# Side-chain swaps in a minibinder against a mercuric transport protein

The target is the periplasmic component of a mercuric transport protein from an unclassified Nitrospirota bacterium.

Target sequence: MIIMMFISLITIGVQHASAESRTVTLQVENMTCGVCTHTVKKSLKKVSGVTDAKVTLDPPEAIVTFDDIKATLENLTQATGRAGYPSKVIRETE

Starting binder, 63 residues: SDEEEDFLDLMRAFIEMMKRGPTDEQVREMIELFRDYAKNPRFRPIAERAIRYLEYYLDRRRG

A model of the two together, with the target as the first chain:
């Protein structure tokens, strides 16, 4: 019984270690129109390490998948801010 | 391709924007998006036509 518990813990750790990218949700300000979402998406996709960006108007959010070795959360929020769309991280997946 | 899908989505947003009667700021923002795509020769012919249409639209609104 104790050996099975240790094997389960090791297996969980190995599986988690194989995940290389992070996904976060940004709440994006000033995003009141359809064209705005495309500007935000393009600003995020220009950040080195970003592999996917899905931007919605309602709710006004961006779901960003990125390599956290190449990019930081600050890189993401600065990119949208420079485009005129201030943002903040509101959720992290994994 | 992912870039090709993004460009098609932009074209759809352009059509929807024009149906709703856009503000001048929305039109200028759309022009900038198309200018960025025009750097790629694959999208340039369509992107430049969209830019010229939007520039004409802005010019007519001034009288």
């Amino acid at each position: 019984m104790i050996i099975m518990m240790f094997i389960s813990l090791i297996t969980i750790g190995v599986q988690h270690a194989s995940a290389e990218s992070r996904t976060v949700t940004l709440q994006v300000e000033n995003m009141t129109c359809g064209v705005c979402t495309h500007t935000v998406k393009k600003s995020l996709k220009k950040v080195s390490g970003v592999t996917d960006a899905k931007v919605t108007l309602d709710p006004p959010e961006a779901i960003v998948t990125f390599d956290d070795i190449k990019a930081t959360l600050e890189n993401l929020t600065q990119a949208t801010g420079r485009a005129g769309y201030p943002s903040k991280v509101i959720r992290e997946t994994e | 391709s992912d870039e090709e899908e993004d460009f098609l989505d932009l074209m759809r947003a352009f059509i929807e924007m024009m149906k709703r009667g856009p503000t001048d700021e929305q039109v200028r923002e759309m022009i900038e998006l198309f200018r960025d795509y025009a750097k790629n020769p694959r999208f340039r012919p369509i992107a430049e036509r969209a830019i010229r249409y939007l520039e004409y639209y802005l010019d007519r609104r001034r009288g």

The site centred on a target helix carrying G34, V35, C36, H38, T39, K41 and K42, with loop residues T32, C33 and Y85 and strand residue D52 nearby. All structures and binding outcomes here are computer predictions, not measurements.

At the start, the binder's helix 1 set L10 and A13 against target H38, and its D6 formed salt bridges with target K41 and K45. On helix 2, binder Q26, E29 and M30 gathered around target V35, while binder L33 met target H38 and binder D36 and Y37 met target K42. A script chose the swaps, always in the binder, making each variant from the best design so far, called the reference.

## 1. D2Y+Y37Q

Predicted binding was far weaker with D2Y+Y37Q. Binder D2, early in helix 1, had no steady partner, whereas Y37 on helix 2 lay against target K42. Glutamine offers no aromatic face to a lysine's hydrocarbon stem, which may have mattered, but the variant could not be placed reliably and neither swap was tested alone.

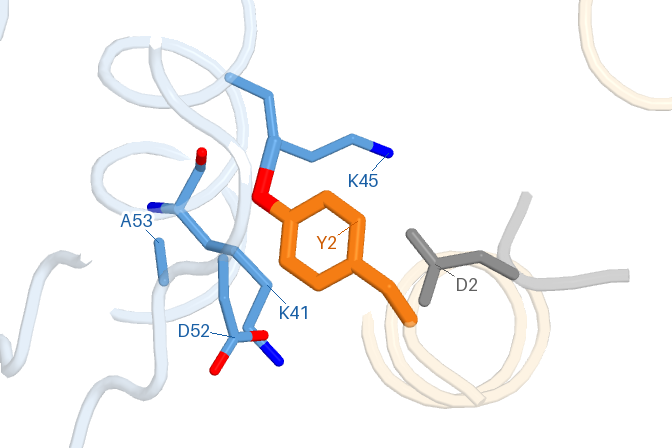
D2Y near target K41, K45, D52 and A53, with the old side chain gray, the new one orange and target residues blue. Only one of the repeated predictions is pictured each time, with dashes for its possible hydrogen bonds; the text follows the consensus of the predictions, so the two can differ.

## 2. L10I+L33M

L10I+L33M was predicted to bind far worse than the starting design. The two leucines had reached target H38 from separate helices, and no dependable binding geometry emerged without them. Both swaps preserved hydrophobicity, so shape is a plausible cause: isoleucine branches closer to the backbone, and methionine is longer and more flexible.

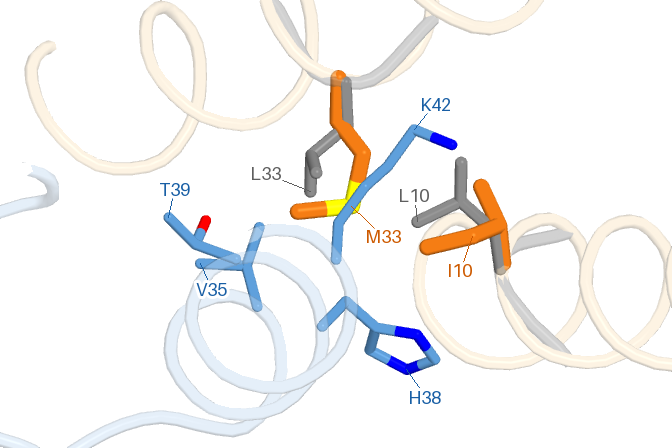
L10I and L33M overlaid on the reference pose, with target V35, H38, T39 and K42.

## 3. D9M+D36E

With D9M+D36E, predicted binding was much weaker. Binder D9 on helix 1 had only grazed target H38, while D36 on helix 2 rested on target K42 and formed salt bridges with it and target K46. Glutamate keeps the charge but holds it one carbon farther out, possibly spoiling that fit. The modelled complex was too uncertain to confirm this or to clear the methionine.

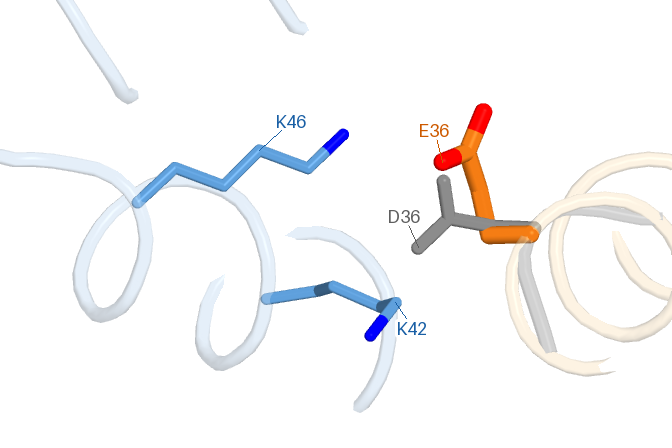
D36E superimposed on the reference pose beside target K42 and K46.

## 4. E29D+L33V

Shortening two helix 2 side chains through E29D+L33V gave far weaker predicted binding. Binder E29 had touched target V35 and hydrogen-bonded to target T39 and Y85, while binder L33 leaned on target H38. Aspartate might fall short of the two hydroxyls, and valine of the histidine ring, though no trustworthy placement was available to show it.

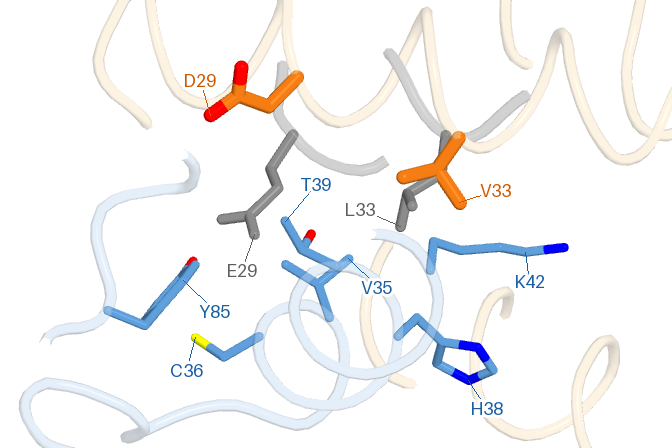
E29D and L33V with target V35, C36, H38, T39, K42 and Y85.

## 5. D9S+Q26R

D9S+Q26R was predicted to bind better and replaced the starting design as the reference. On helix 1, S9 made a hydrogen bond to target H38, which the aspartate had merely brushed. On helix 2, R26 only skimmed target C33, V35 and Y85, where glutamine had sat against the first two. Binder A13 also gained contact with target G34. A small hydroxyl suited to the histidine is an appealing explanation, but the arginine may have contributed too.

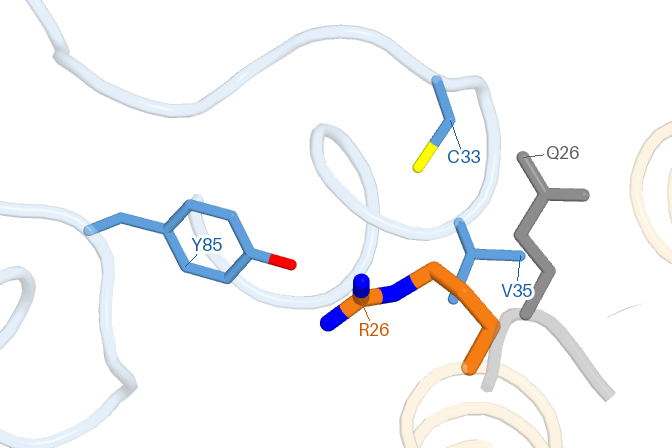
Q26R beside target C33, V35 and Y85.

## 6. A13H+D36E

Predicted binding was weaker for A13H+D36E. On helix 1, H13 kept alanine's contact with target G34 and added packing and a hydrogen bond with target H38. On helix 2, the salt bridge from D36 to target K46 dwindled to a faint touch with E36. Either that loss outweighed the additions or the bulky histidine carried its own cost. Extra contacts did not guarantee a better prediction.

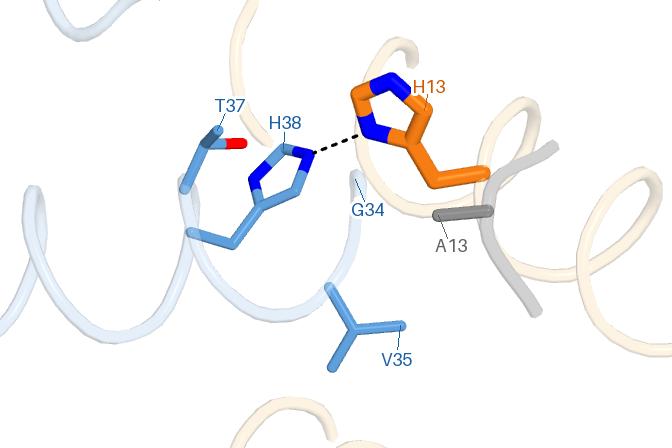
A13H among target G34, V35, T37 and H38.

## 7. A13G+M17L+E29M+M30R

The variant A13G+M17L+E29M+M30R was predicted to bind much worse, and its position on the target was unresolved. In the reference, binder A13 met target G34, and binder M17, E29 and M30 surrounded target V35. Methionine cannot reproduce E29's hydrogen bonds to target T39 and Y85, arginine brings charge to a nonpolar patch, and glycine tends to loosen helices. Any of these could have hurt.

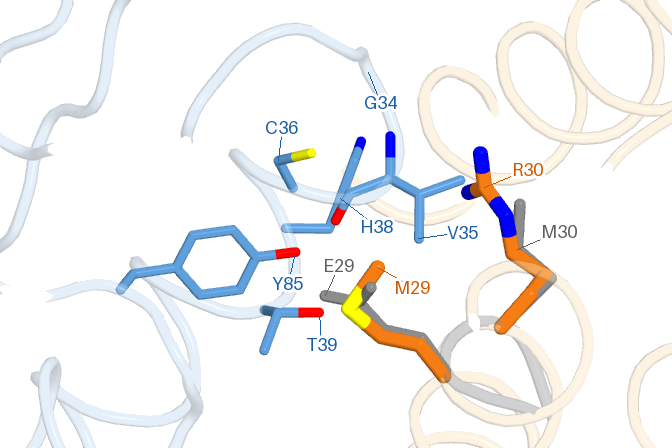
E29M and M30R laid over the reference pose, with target G34, V35, C36, H38, T39 and Y85.

## 8. D2E+M11I+M17L+A50I

D2E+M11I+M17L+A50I strengthened predicted binding, and all four swaps were carried forward. Unlike the shorter aspartate, E2 on helix 1 formed a salt bridge with target K41, although it also approached the like-charged target D52. Binder L17 kept methionine's contact with target V35, which binder A13 now touched as well. Positions 11 on helix 1 and 50 on helix 3 had no steady target contact before or after.

The new charge pair and added nonpolar packing may explain the gain. M17L was evidently tolerable here, which points suspicion at the other swaps in variant 7.

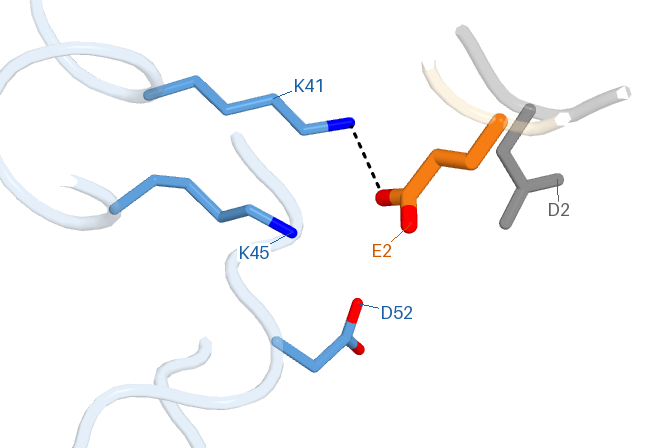
D2E with target K41, K45 and D52.

## 9. E2L+L10H

Predicted binding became far weaker with E2L+L10H, both on helix 1. Leucine at position 2 removed the charge that had paired with target K41. Binder L10 had met target H38 through packing and a backbone hydrogen bond, and a polar ring may fit there poorly. With no credible bound arrangement, both explanations remained inferences.

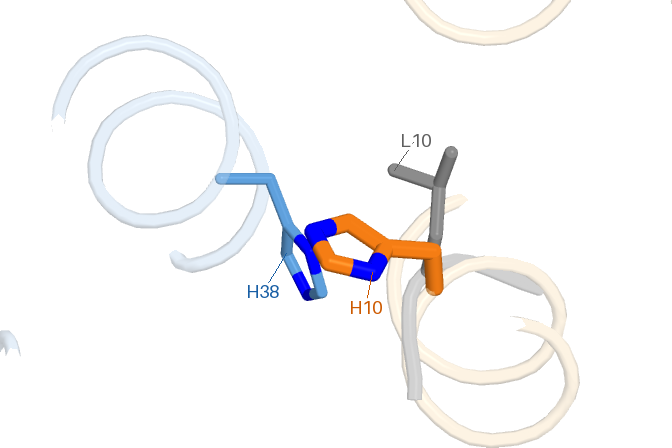
L10H placed on the reference pose next to target H38.

## 10. L8R+D24N

L8R+D24N was predicted to bind better and became the reference. Neither position 8 on helix 1 nor position 24 on helix 2 held a steady target contact, before or after. Elsewhere, binder E29 lost its packing against target Y85. The contacts do not explain this gain.

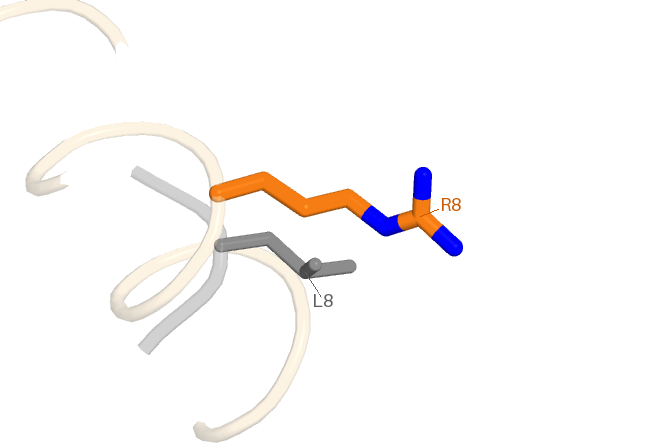
L8R, with no target residue close enough to be drawn.

## 11. E2K+D6E+A13V+E32S

Much weaker predicted binding followed E2K+D6E+A13V+E32S, and the interface could no longer be defined. On helix 1, E2 and D6 had both paired with target K41, so reversing one charge and lengthening the other side chain may have disrupted that pairing. Valine could also have crowded target G34 and V35, where binder A13 fitted. E32 on helix 2 had made only marginal contact with target K42.

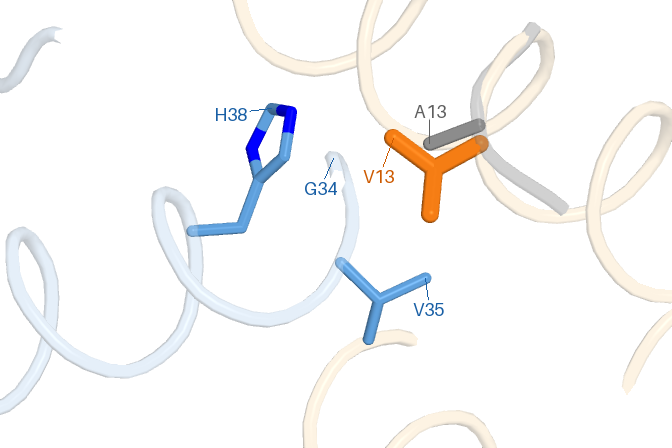
A13V overlaid on the reference pose, with target G34, V35 and H38.

## 12. D6E+L33Y

D6E+L33Y was predicted to bind far worse. It altered both the helix 1 salt bridge to target K41 and the helix 2 contact with target H38, leaving no reliable model of the complex. Tyrosine may be too large for the leucine's space, but D6E had also appeared in the previous loss and could share the blame.

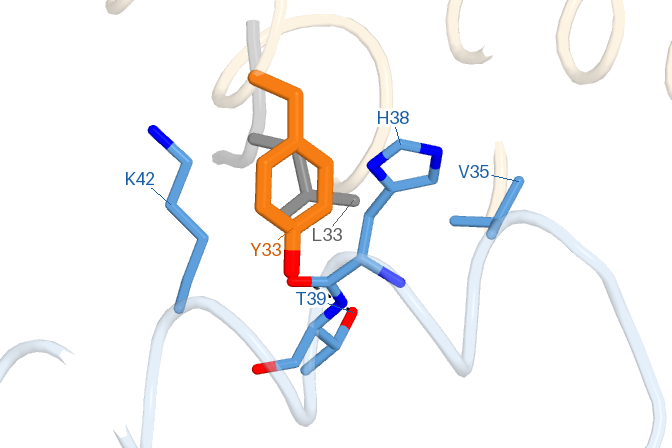
L33Y beside target V35, H38, T39 and K42.

## 13. E2Q+L33F

For E2Q+L33F, predicted binding was again far weaker, with the binder's placement uncertain. Glutamine kept the length of binder E2 but not the charge for a salt bridge with target K41. Phenylalanine replaced the leucine against target H38 with a ring lacking tyrosine's hydroxyl. If position 33 drove both losses, bulk or shape was a likelier problem than polarity.

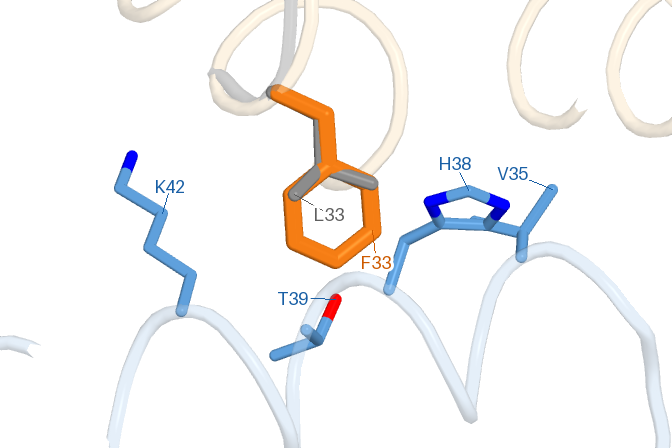
L33F superimposed on the reference pose, with target V35, H38, T39 and K42.

## 14. L10V+M30H

L10V+M30H made predicted binding much weaker. L10 on helix 1 had rested against target H38, and M30 on helix 2 against target V35. Valine has less reach and favors helices less than leucine, and histidine is a polar partner for the target's methyl groups. Both contacts may have suffered, though the new ones could not be assigned.

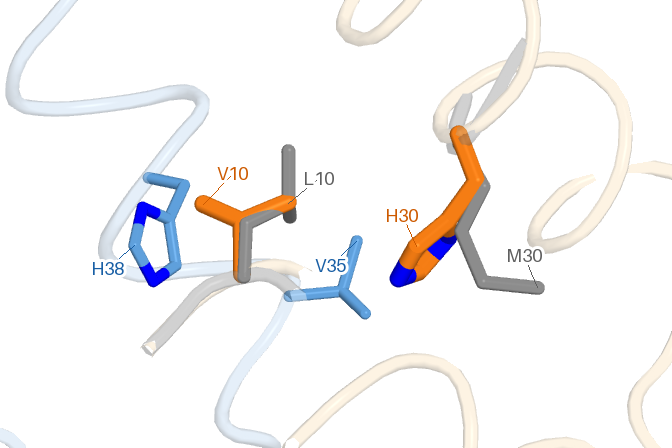
L10V and M30H laid over the reference pose near target V35 and H38.

## 15. L10V+L17A+R26Y+D36E

The combination L10V+L17A+R26Y+D36E was predicted to bind far worse and yielded no convincing complex. The helix 1 swaps trimmed the leucines touching target H38 and V35, plausibly leaving gaps. On helix 2, tyrosine replaced an arginine lightly touching target C33, C36 and Y85, and glutamate replaced the aspartate against target K42. L10V and D36E had both featured in earlier losses, so this revealed little about R26Y.

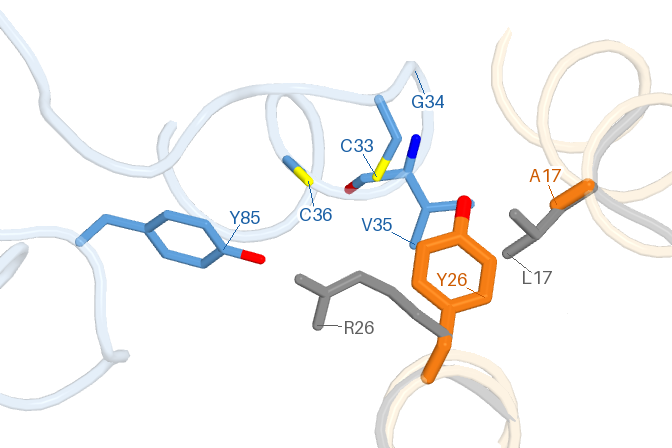
R26Y and L17A on the reference pose, with target C33, G34, V35, C36 and Y85.

## 16. L17Y+D36E

Predicted binding was far weaker with L17Y+D36E. On helix 1, Y17 gave up leucine's packing against target V35 and only grazed target C33, and binder A13 lost target V35 too. On helix 2, E36 traded contact with target K42 for a salt bridge to target K46. Binder D6, R26 and L33 gained packing against target K41, C33 and T39, respectively, without rescuing the variant. This suggests that covering target V35 mattered more, although D36E may also have hurt.

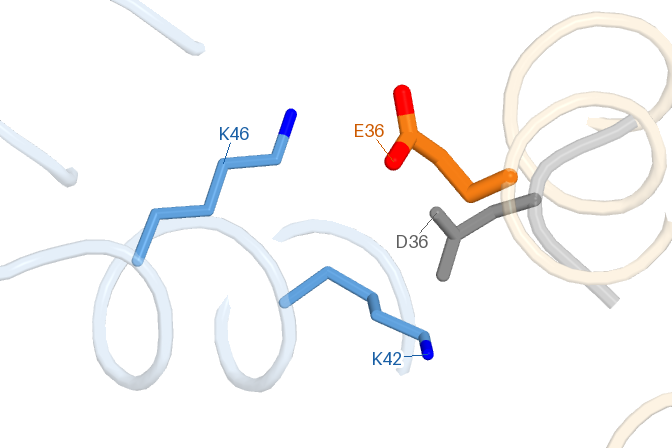
D36E with target K42 and K46.

## 17. F14A+T23S

F14A+T23S gave stronger predicted binding, and both swaps were kept. Position 14 on helix 1 made only glancing contact with target V35, whether phenylalanine or alanine, and loop position 23 had no steady partner either way. Binder E29 shifted its packing from target V35 to target Y85. Removing the large ring might have let the helices settle differently, but the contacts offer no clear cause.

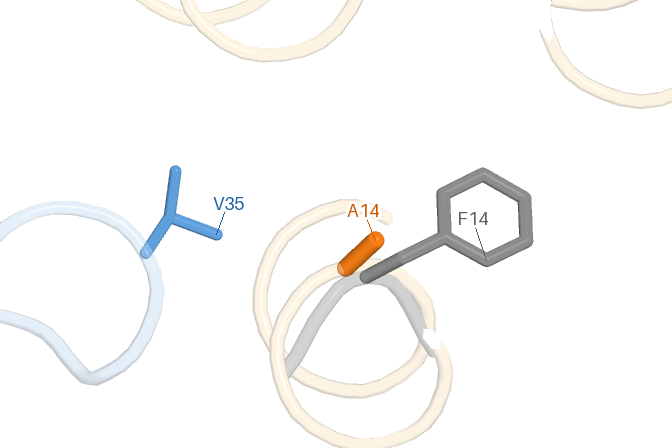
F14A near target V35.

## 18. L10H+L17V+E32S+L33H

L10H+L17V+E32S+L33H was predicted to bind much worse, so the reference stood. On helix 1, L10 had met target H38, and L17 target C33 and V35. On helix 2, L33 had nestled among target H38, T39 and K42, while binder E32 scarcely reached that lysine. Replacing three leucines with polar or shorter residues probably eroded the nonpolar centre of the interface, though no dependable structure showed how.

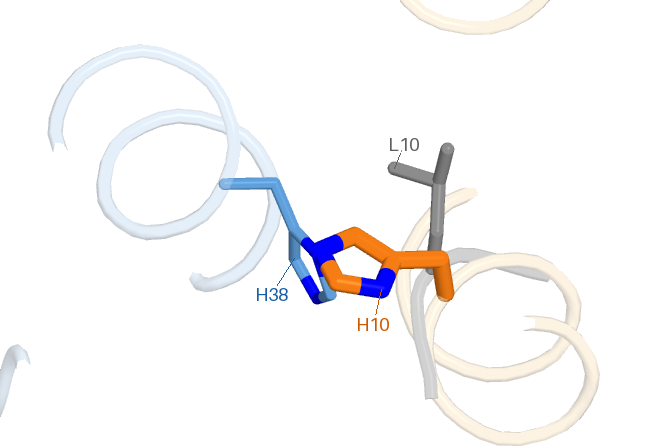
L10H overlaid on the reference pose beside target H38.

## The best design and what the target wants

Variant 17 was the best overall, with far stronger predicted binding than the start and a confidently modelled interface. It carried D2E+L8R+D9S+M11I+F14A+M17L+T23S+D24N+Q26R+A50I.

Final sequence: SEEEEDFRSLIRAAIELMKRGPSNERVREMIELFRDYAKNPRFRPIAERIIRYLEYYLDRRRG

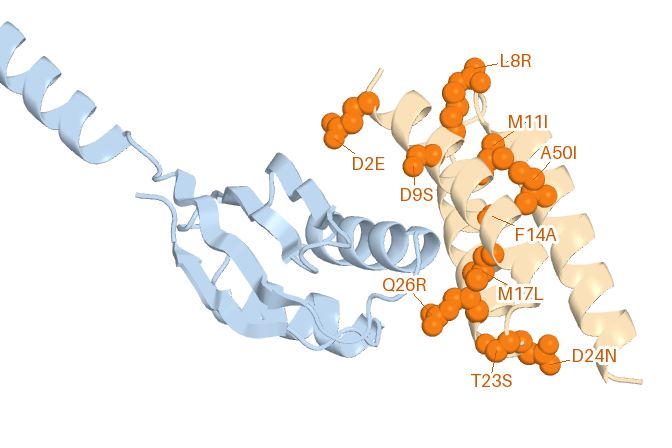
The whole final complex, with the target pale blue, the binder pale orange and side chains that differ from the start shown as orange spheres.

The predictions favor a closely fitted nonpolar centre. That means leucines at binder positions 10 and 33 around target H38, a small alanine at binder 13 against target G34 and V35, and binder L17 and M30 covering target V35.

Around that centre, they favor polar side chains of suitable reach. Binder S9 hydrogen-bonded to target H38, binder E29 to target T39 and Y85, and binder R26 to that same tyrosine. Acidic residues suited the lysines, with binder E2 and D6 pairing with target K41 and binder D36 lying against target K42.

The predictions argue against reshaping binder L10 or L33, replacing A13, putting polar residues at 30 or removing the negative charge at 2. Even the conservative D6E, E29D and D36E appeared only in variants predicted to bind worse. Because every variant combined swaps, these preferences are inferred from patterns, and none was established for a single residue alone.